Scientist: The target is a peptidase: MVTPQIPRNGKAPPTAAPKAAANPDRVIPVARAWLGTPYHDQASLCGVGCDCLGLARGVWREVVGPEPFPIPPYSRDWGETGPCEVLAEGARRMMIEVSPAEAGPGALVLFRMKPRAIAKHVGILTGPDSFLHAYERLGVIEEPLTQSWRRRIAFAFLFPQR

The starting antibody Fv, numbered sequentially along each chain, is: VH: EVQLVQSGAEVKKPGESLKISCKGSGYSFTDYWIGWVRQMPGKGLEWMGDIDPEYSAKYYSEKFKVQVTISADKSISTAYLQWSSLKASDTAMYYCARLGDFDSDSLDYWGQGTLVTVSS VL: DIVMTQTPLSLSVTPGQPASISCRSSQSLVHPNGKNALHWYLQKPGQSPQLLIYEASKRFEGVPDRFSGSGSGTDFTLKISRVEAEDVGVYYCMQTFLLPNTFGQGTKVEIK

None of these binders has been made or tested; structures and outcomes alike are predictions.

The first step combines heavy-chain E54Y and F102M with light-chain N101H. Glu54 grazes target Arg116, Phe102 lies against target Met113, Lys114, Pro115 and Arg152, and Asn101 hydrogen-bonds to target Gln147. Suppose I claim this variant binds better. Agree or disagree?

Colleague: Disagree; predicted binding is about equal, so the starting design remains the baseline. Tyr54 rests on target Arg116, and His101 touches target Gln147 without the hydrogen bond. Met102 keeps target Pro115 and Arg152, and its backbone bonds to target Ser148. Heavy-chain Asp50 loses its salt bridge to target Arg151, so gains and losses may cancel.

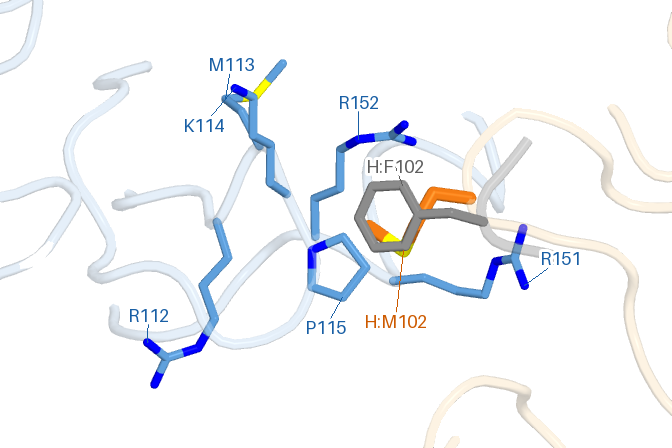
Heavy-chain F102M, with the old side chain gray, the new one orange, and target residues including Pro115 and Arg152 blue. Dashes in these pictures mark polar contacts in a single prediction; some don't hold up in repeat predictions, and the text doesn't count them.

Scientist: Evaluate light-chain P32R, where proline touches target Pro144: better binder, worse or equivalent?

Colleague: A better binder, as predicted by the modelling, and the new baseline. Arg32 lies against target Leu138 and forms a salt bridge with target Glu143. Its long, positive side chain probably helps by reaching a carboxylate that proline cannot pair with.

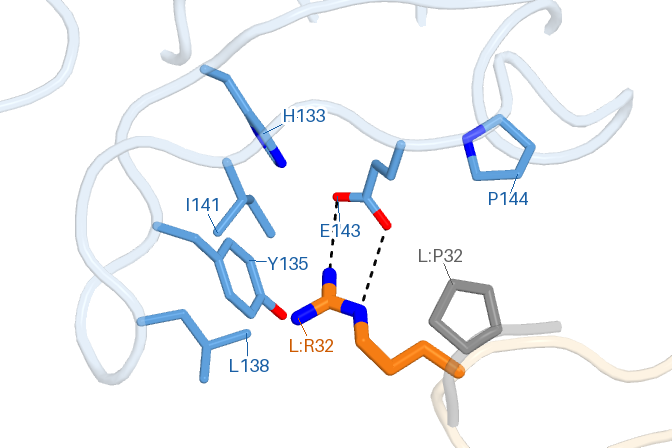
Light-chain P32R with target Leu138, Glu143 and Pro144.

Scientist: Light-chain Thr96 only brushes target Gln147. Is T96V a help, a hindrance or neither?

Colleague: Neither, in the predictions, so threonine stays. Valine is similar in size and makes the same marginal contact, suggesting that the hydroxyl contributes little.

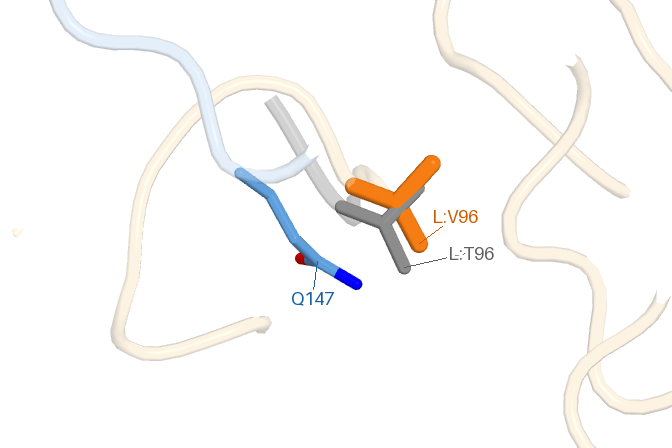
Light-chain T96V beside target Gln147.

Scientist: Light-chain Phe97 sits against target Pro144 and Thr146 and shares a backbone-to-backbone hydrogen bond with target Gln147. Would you agree that F97Y improves binding?

Colleague: No, computed binding is about equal, and phenylalanine stays. Tyr97 loses target Pro144 but keeps the other two contacts. The backbone bond needs no particular side chain, which may explain the tolerance.

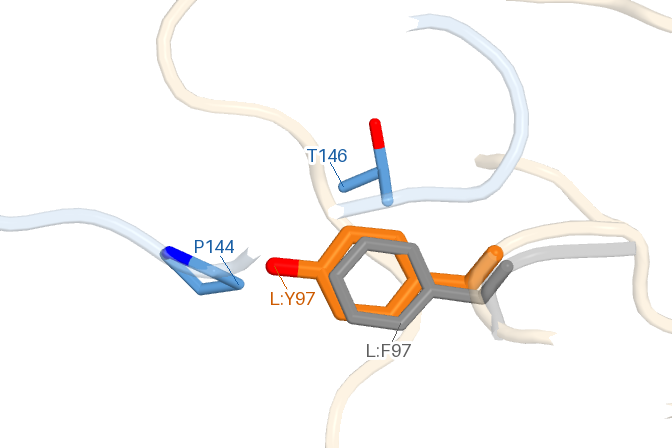
Light-chain F97Y with target Pro144 and Thr146.

Scientist: How do you rate light-chain R32G, replacing the arginine that meets target Leu138 and Glu143?

Colleague: A worse binder by prediction, so Arg32 remains. Glycine makes no lasting contact with the target, supporting the idea that arginine's packing and salt bridge matter.

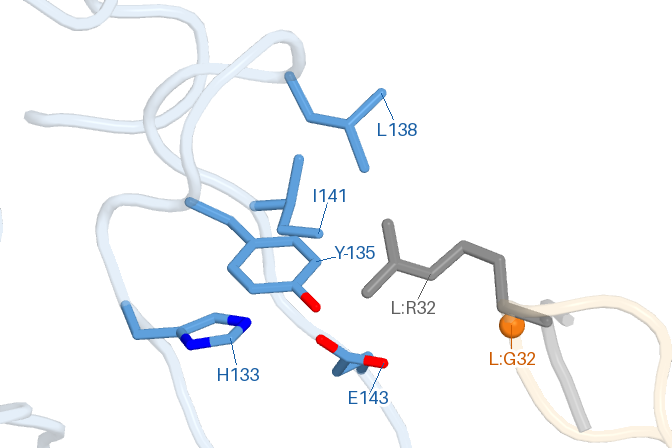
Light-chain R32G near target Leu138 and Glu143.

Scientist: What is your verdict on heavy-chain E54R, at the glutamate that skims target Arg116?

Colleague: Neither help nor hindrance is expected, and Glu54 stays. Arg54 leans on target Arg116, bringing like charges together, while heavy-chain Thr30 loses its hydrogen bond to that residue. The added packing may offset those costs.

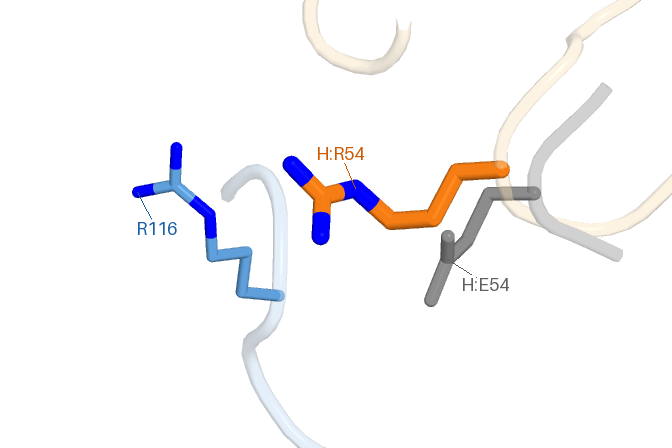
Heavy-chain E54R beside target Arg116.

Scientist: Heavy-chain Asp103 forms a salt bridge with target Arg152. The claim is that D103S beats the baseline. Agree?

Colleague: Disagree; it is predicted to bind about equally, so Asp103 stays. Serine has no steady target contact. Perhaps the bridge gives little net benefit, since charged groups must give up water to pair.

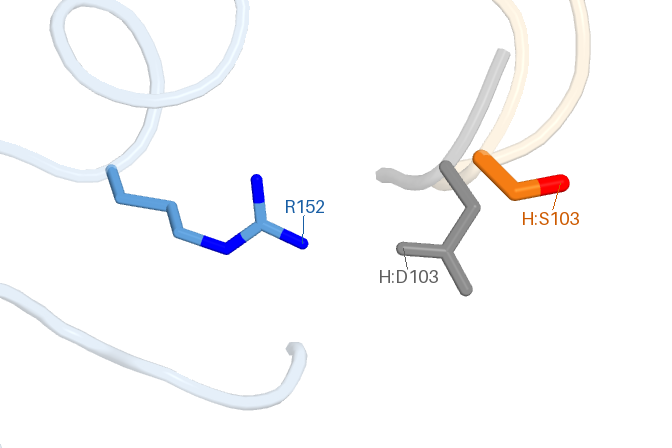
Heavy-chain D103S beside target Arg152.

Scientist: Evaluate heavy-chain W33Y, where tryptophan rests against target Arg151.

Colleague: A worse binder in the modelling, so Trp33 is kept. Tyrosine still lies against target Arg151 and even adds a hydrogen bond to its backbone. The contacts don't explain the decline.

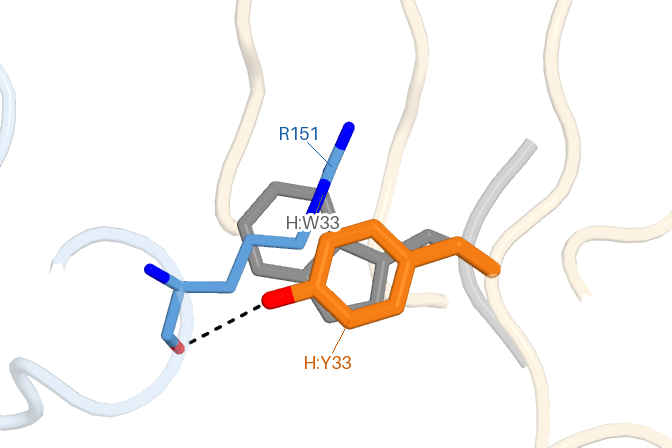
Heavy-chain W33Y with target Arg151.

Scientist: Light-chain Asn101 hydrogen-bonds to target Gln147. Does N101T help, hinder or do neither?

Colleague: It helps predicted binding and joins the baseline. Thr101 keeps that bond. The light-chain Leu98 backbone also regains a bond to target Gln147 seen in the starting design, while heavy-chain Asp105 stops packing there. Threonine may let the loop settle better around the glutamine.

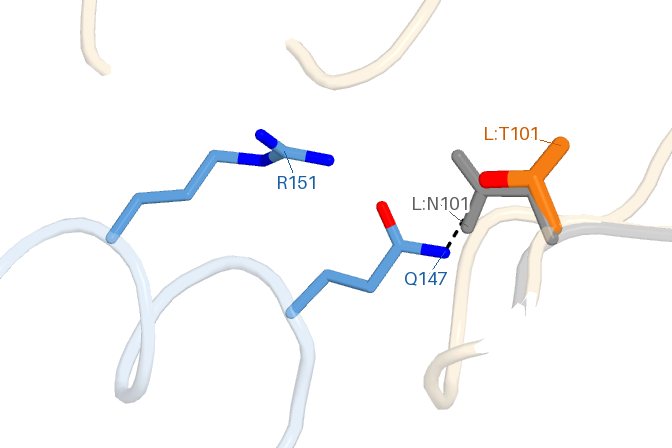
Light-chain N101T with target Gln147 and Arg151.

Scientist: Heavy-chain Tyr59 contacts target Ala101 and Arg150, hydrogen-bonding to the latter's backbone. Say I claim Y59R binds better. Agree or disagree?

Colleague: Disagree; the prediction is about equal, and Tyr59 stays. Arg59 instead bonds to target Gln147 and presses against the like-charged target Arg151. That arginine loses its bridge to heavy-chain Asp50 but gains bonds to the backbones of heavy-chain Gly100 and Asp101, which may compensate.

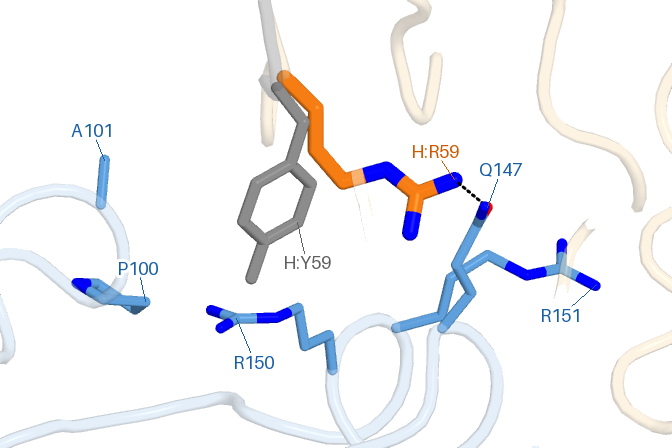
Heavy-chain Y59R among target Ala101, Gln147, Arg150 and Arg151.

Scientist: The next step combines heavy-chain A57I, F102W and D105G. In this baseline, Ala57 has no stable target contact, Phe102 rests on target Arg152, and Asp105 grazes target Ser148 and Arg151. Better, worse or equivalent?

Colleague: Better in computed binding, and all three substitutions carry forward. Ile57 reaches target Pro100, Trp102 spans target Pro115 and Arg152, and Gly105 makes no persistent contact. Covering the nonpolar proline rings plausibly helps, but no substitution can be credited alone.

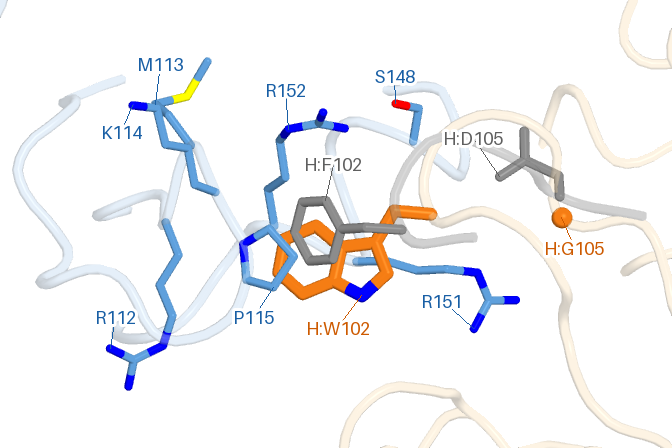
Heavy-chain F102W and D105G with target Pro115, Ser148, Arg151 and Arg152.

Scientist: Could you give me your verdict on heavy-chain W102L, replacing that tryptophan against target Pro115 and Arg152?

Colleague: No real help or hindrance is predicted, so Trp102 stays. Leucine keeps target Arg152 and trades target Pro115 for Arg151. This patch seems to accept different hydrophobic shapes.

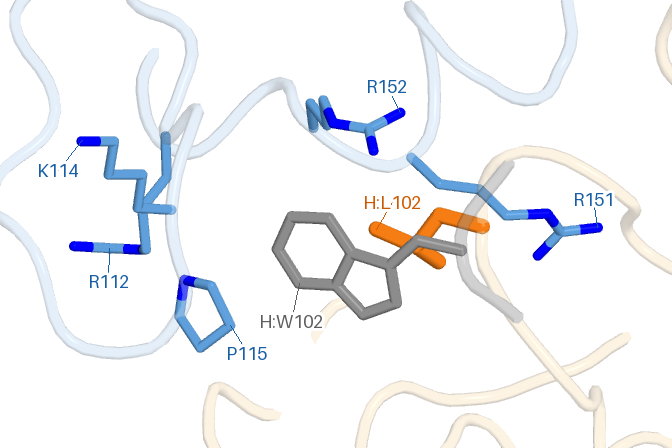
Heavy-chain W102L near target Pro115, Arg151 and Arg152.

Scientist: Take light-chain H31L, F97Y and L99F together. His31 touches target Thr146, Phe97 meets target Pro144, Thr146 and Gln147, and Leu99 lies against target Gln147 and Arg150. Would you agree this binds better?

Colleague: No, expected binding is about equal, and the baseline stands. Leu31 keeps target Thr146, Tyr97 loses only target Pro144, and Phe99 adds target Arg151. Most contacts survive, which probably explains the similarity.

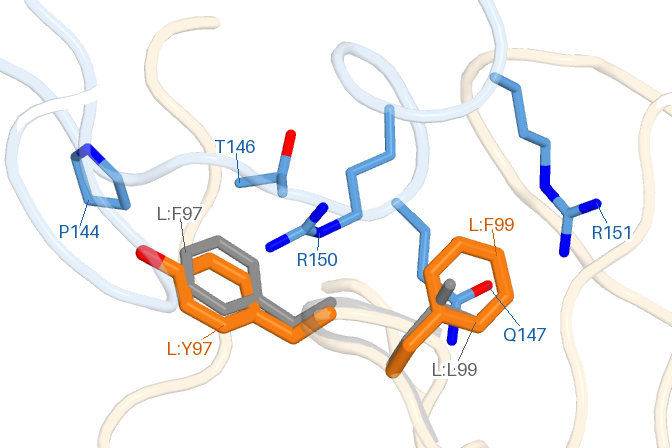
Light-chain L99F and F97Y with target Pro144, Thr146, Gln147, Arg150 and Arg151.

Scientist: Evaluate heavy-chain W33T, again replacing the ring against target Arg151.

Colleague: Equivalent by prediction, so Trp33 remains. Threonine hardly reaches target Arg151, but heavy-chain Glu54 gains a salt bridge to target Arg116, possibly compensating. The baseline has changed since W33Y, so this doesn't directly compare threonine with tyrosine.

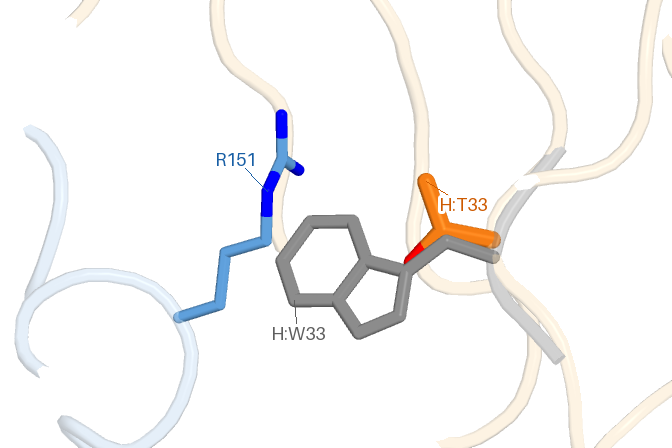
Heavy-chain W33T beside target Arg151.

Scientist: What about heavy-chain W102F with light-chain T96V and F97Y? Trp102 covers target Pro115 and Arg152, Thr96 brushes target Gln147, and Phe97 meets target Pro144, Thr146 and Gln147. Help, hindrance or neither?

Colleague: Neither, as modelled, and none is kept. Phe102 contacts target Arg151 and Arg152, Val96 settles against target Gln147, and Tyr97 preserves phenylalanine's contacts. These conservative substitutions seem to offer comparable packing.

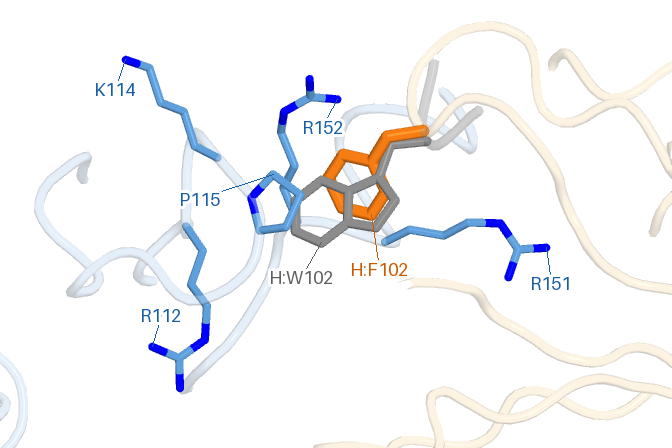
Heavy-chain W102F with target Pro115, Arg151 and Arg152.

Scientist: Which design is best overall?

Colleague: The one carrying light-chain P32R and N101T with heavy-chain A57I, F102W and D105G. It is predicted to bind far better than the start, with a confidently modelled interface.

Its sequence is: VH: EVQLVQSGAEVKKPGESLKISCKGSGYSFTDYWIGWVRQMPGKGLEWMGDIDPEYSIKYYSEKFKVQVTISADKSISTAYLQWSSLKASDTAMYYCARLGDWDSGSLDYWGQGTLVTVSS VL: DIVMTQTPLSLSVTPGQPASISCRSSQSLVHRNGKNALHWYLQKPGQSPQLLIYEASKRFEGVPDRFSGSGSGTDFTLKISRVEAEDVGVYYCMQTFLLPTTFGQGTKVEIK

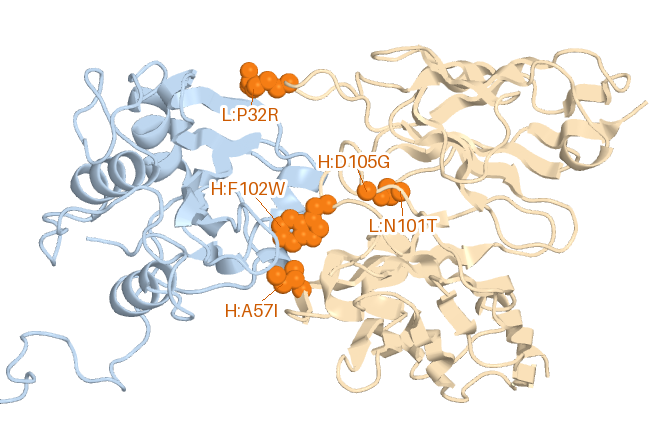
The final complex, with the target pale blue, the binder pale orange, and side chains that differ from the start as orange spheres.

Scientist: What does this target want from a binder?

Colleague: In the light chain, the predictions favor arginine at 32, reaching target Leu138 and Glu143, and threonine at 101, holding target Gln147 together with the backbones of Phe97 and Leu98.

In the heavy chain, they favor the combination of isoleucine at 57 against target Pro100, a sizeable hydrophobic residue at 102 against target Arg152, and glycine at 105. Heavy-chain Trp33, Tyr55 and Tyr59 lay rings against the target's arginines, while heavy-chain Asp31, Asp50 and Asp103 supply opposite charges, though not every such contact appears essential.

The predictions argue against glycine at light-chain 32 and tyrosine at heavy-chain 33, and show no gain from placing arginine at heavy-chain 54 or 59, beside the target's own positive charges.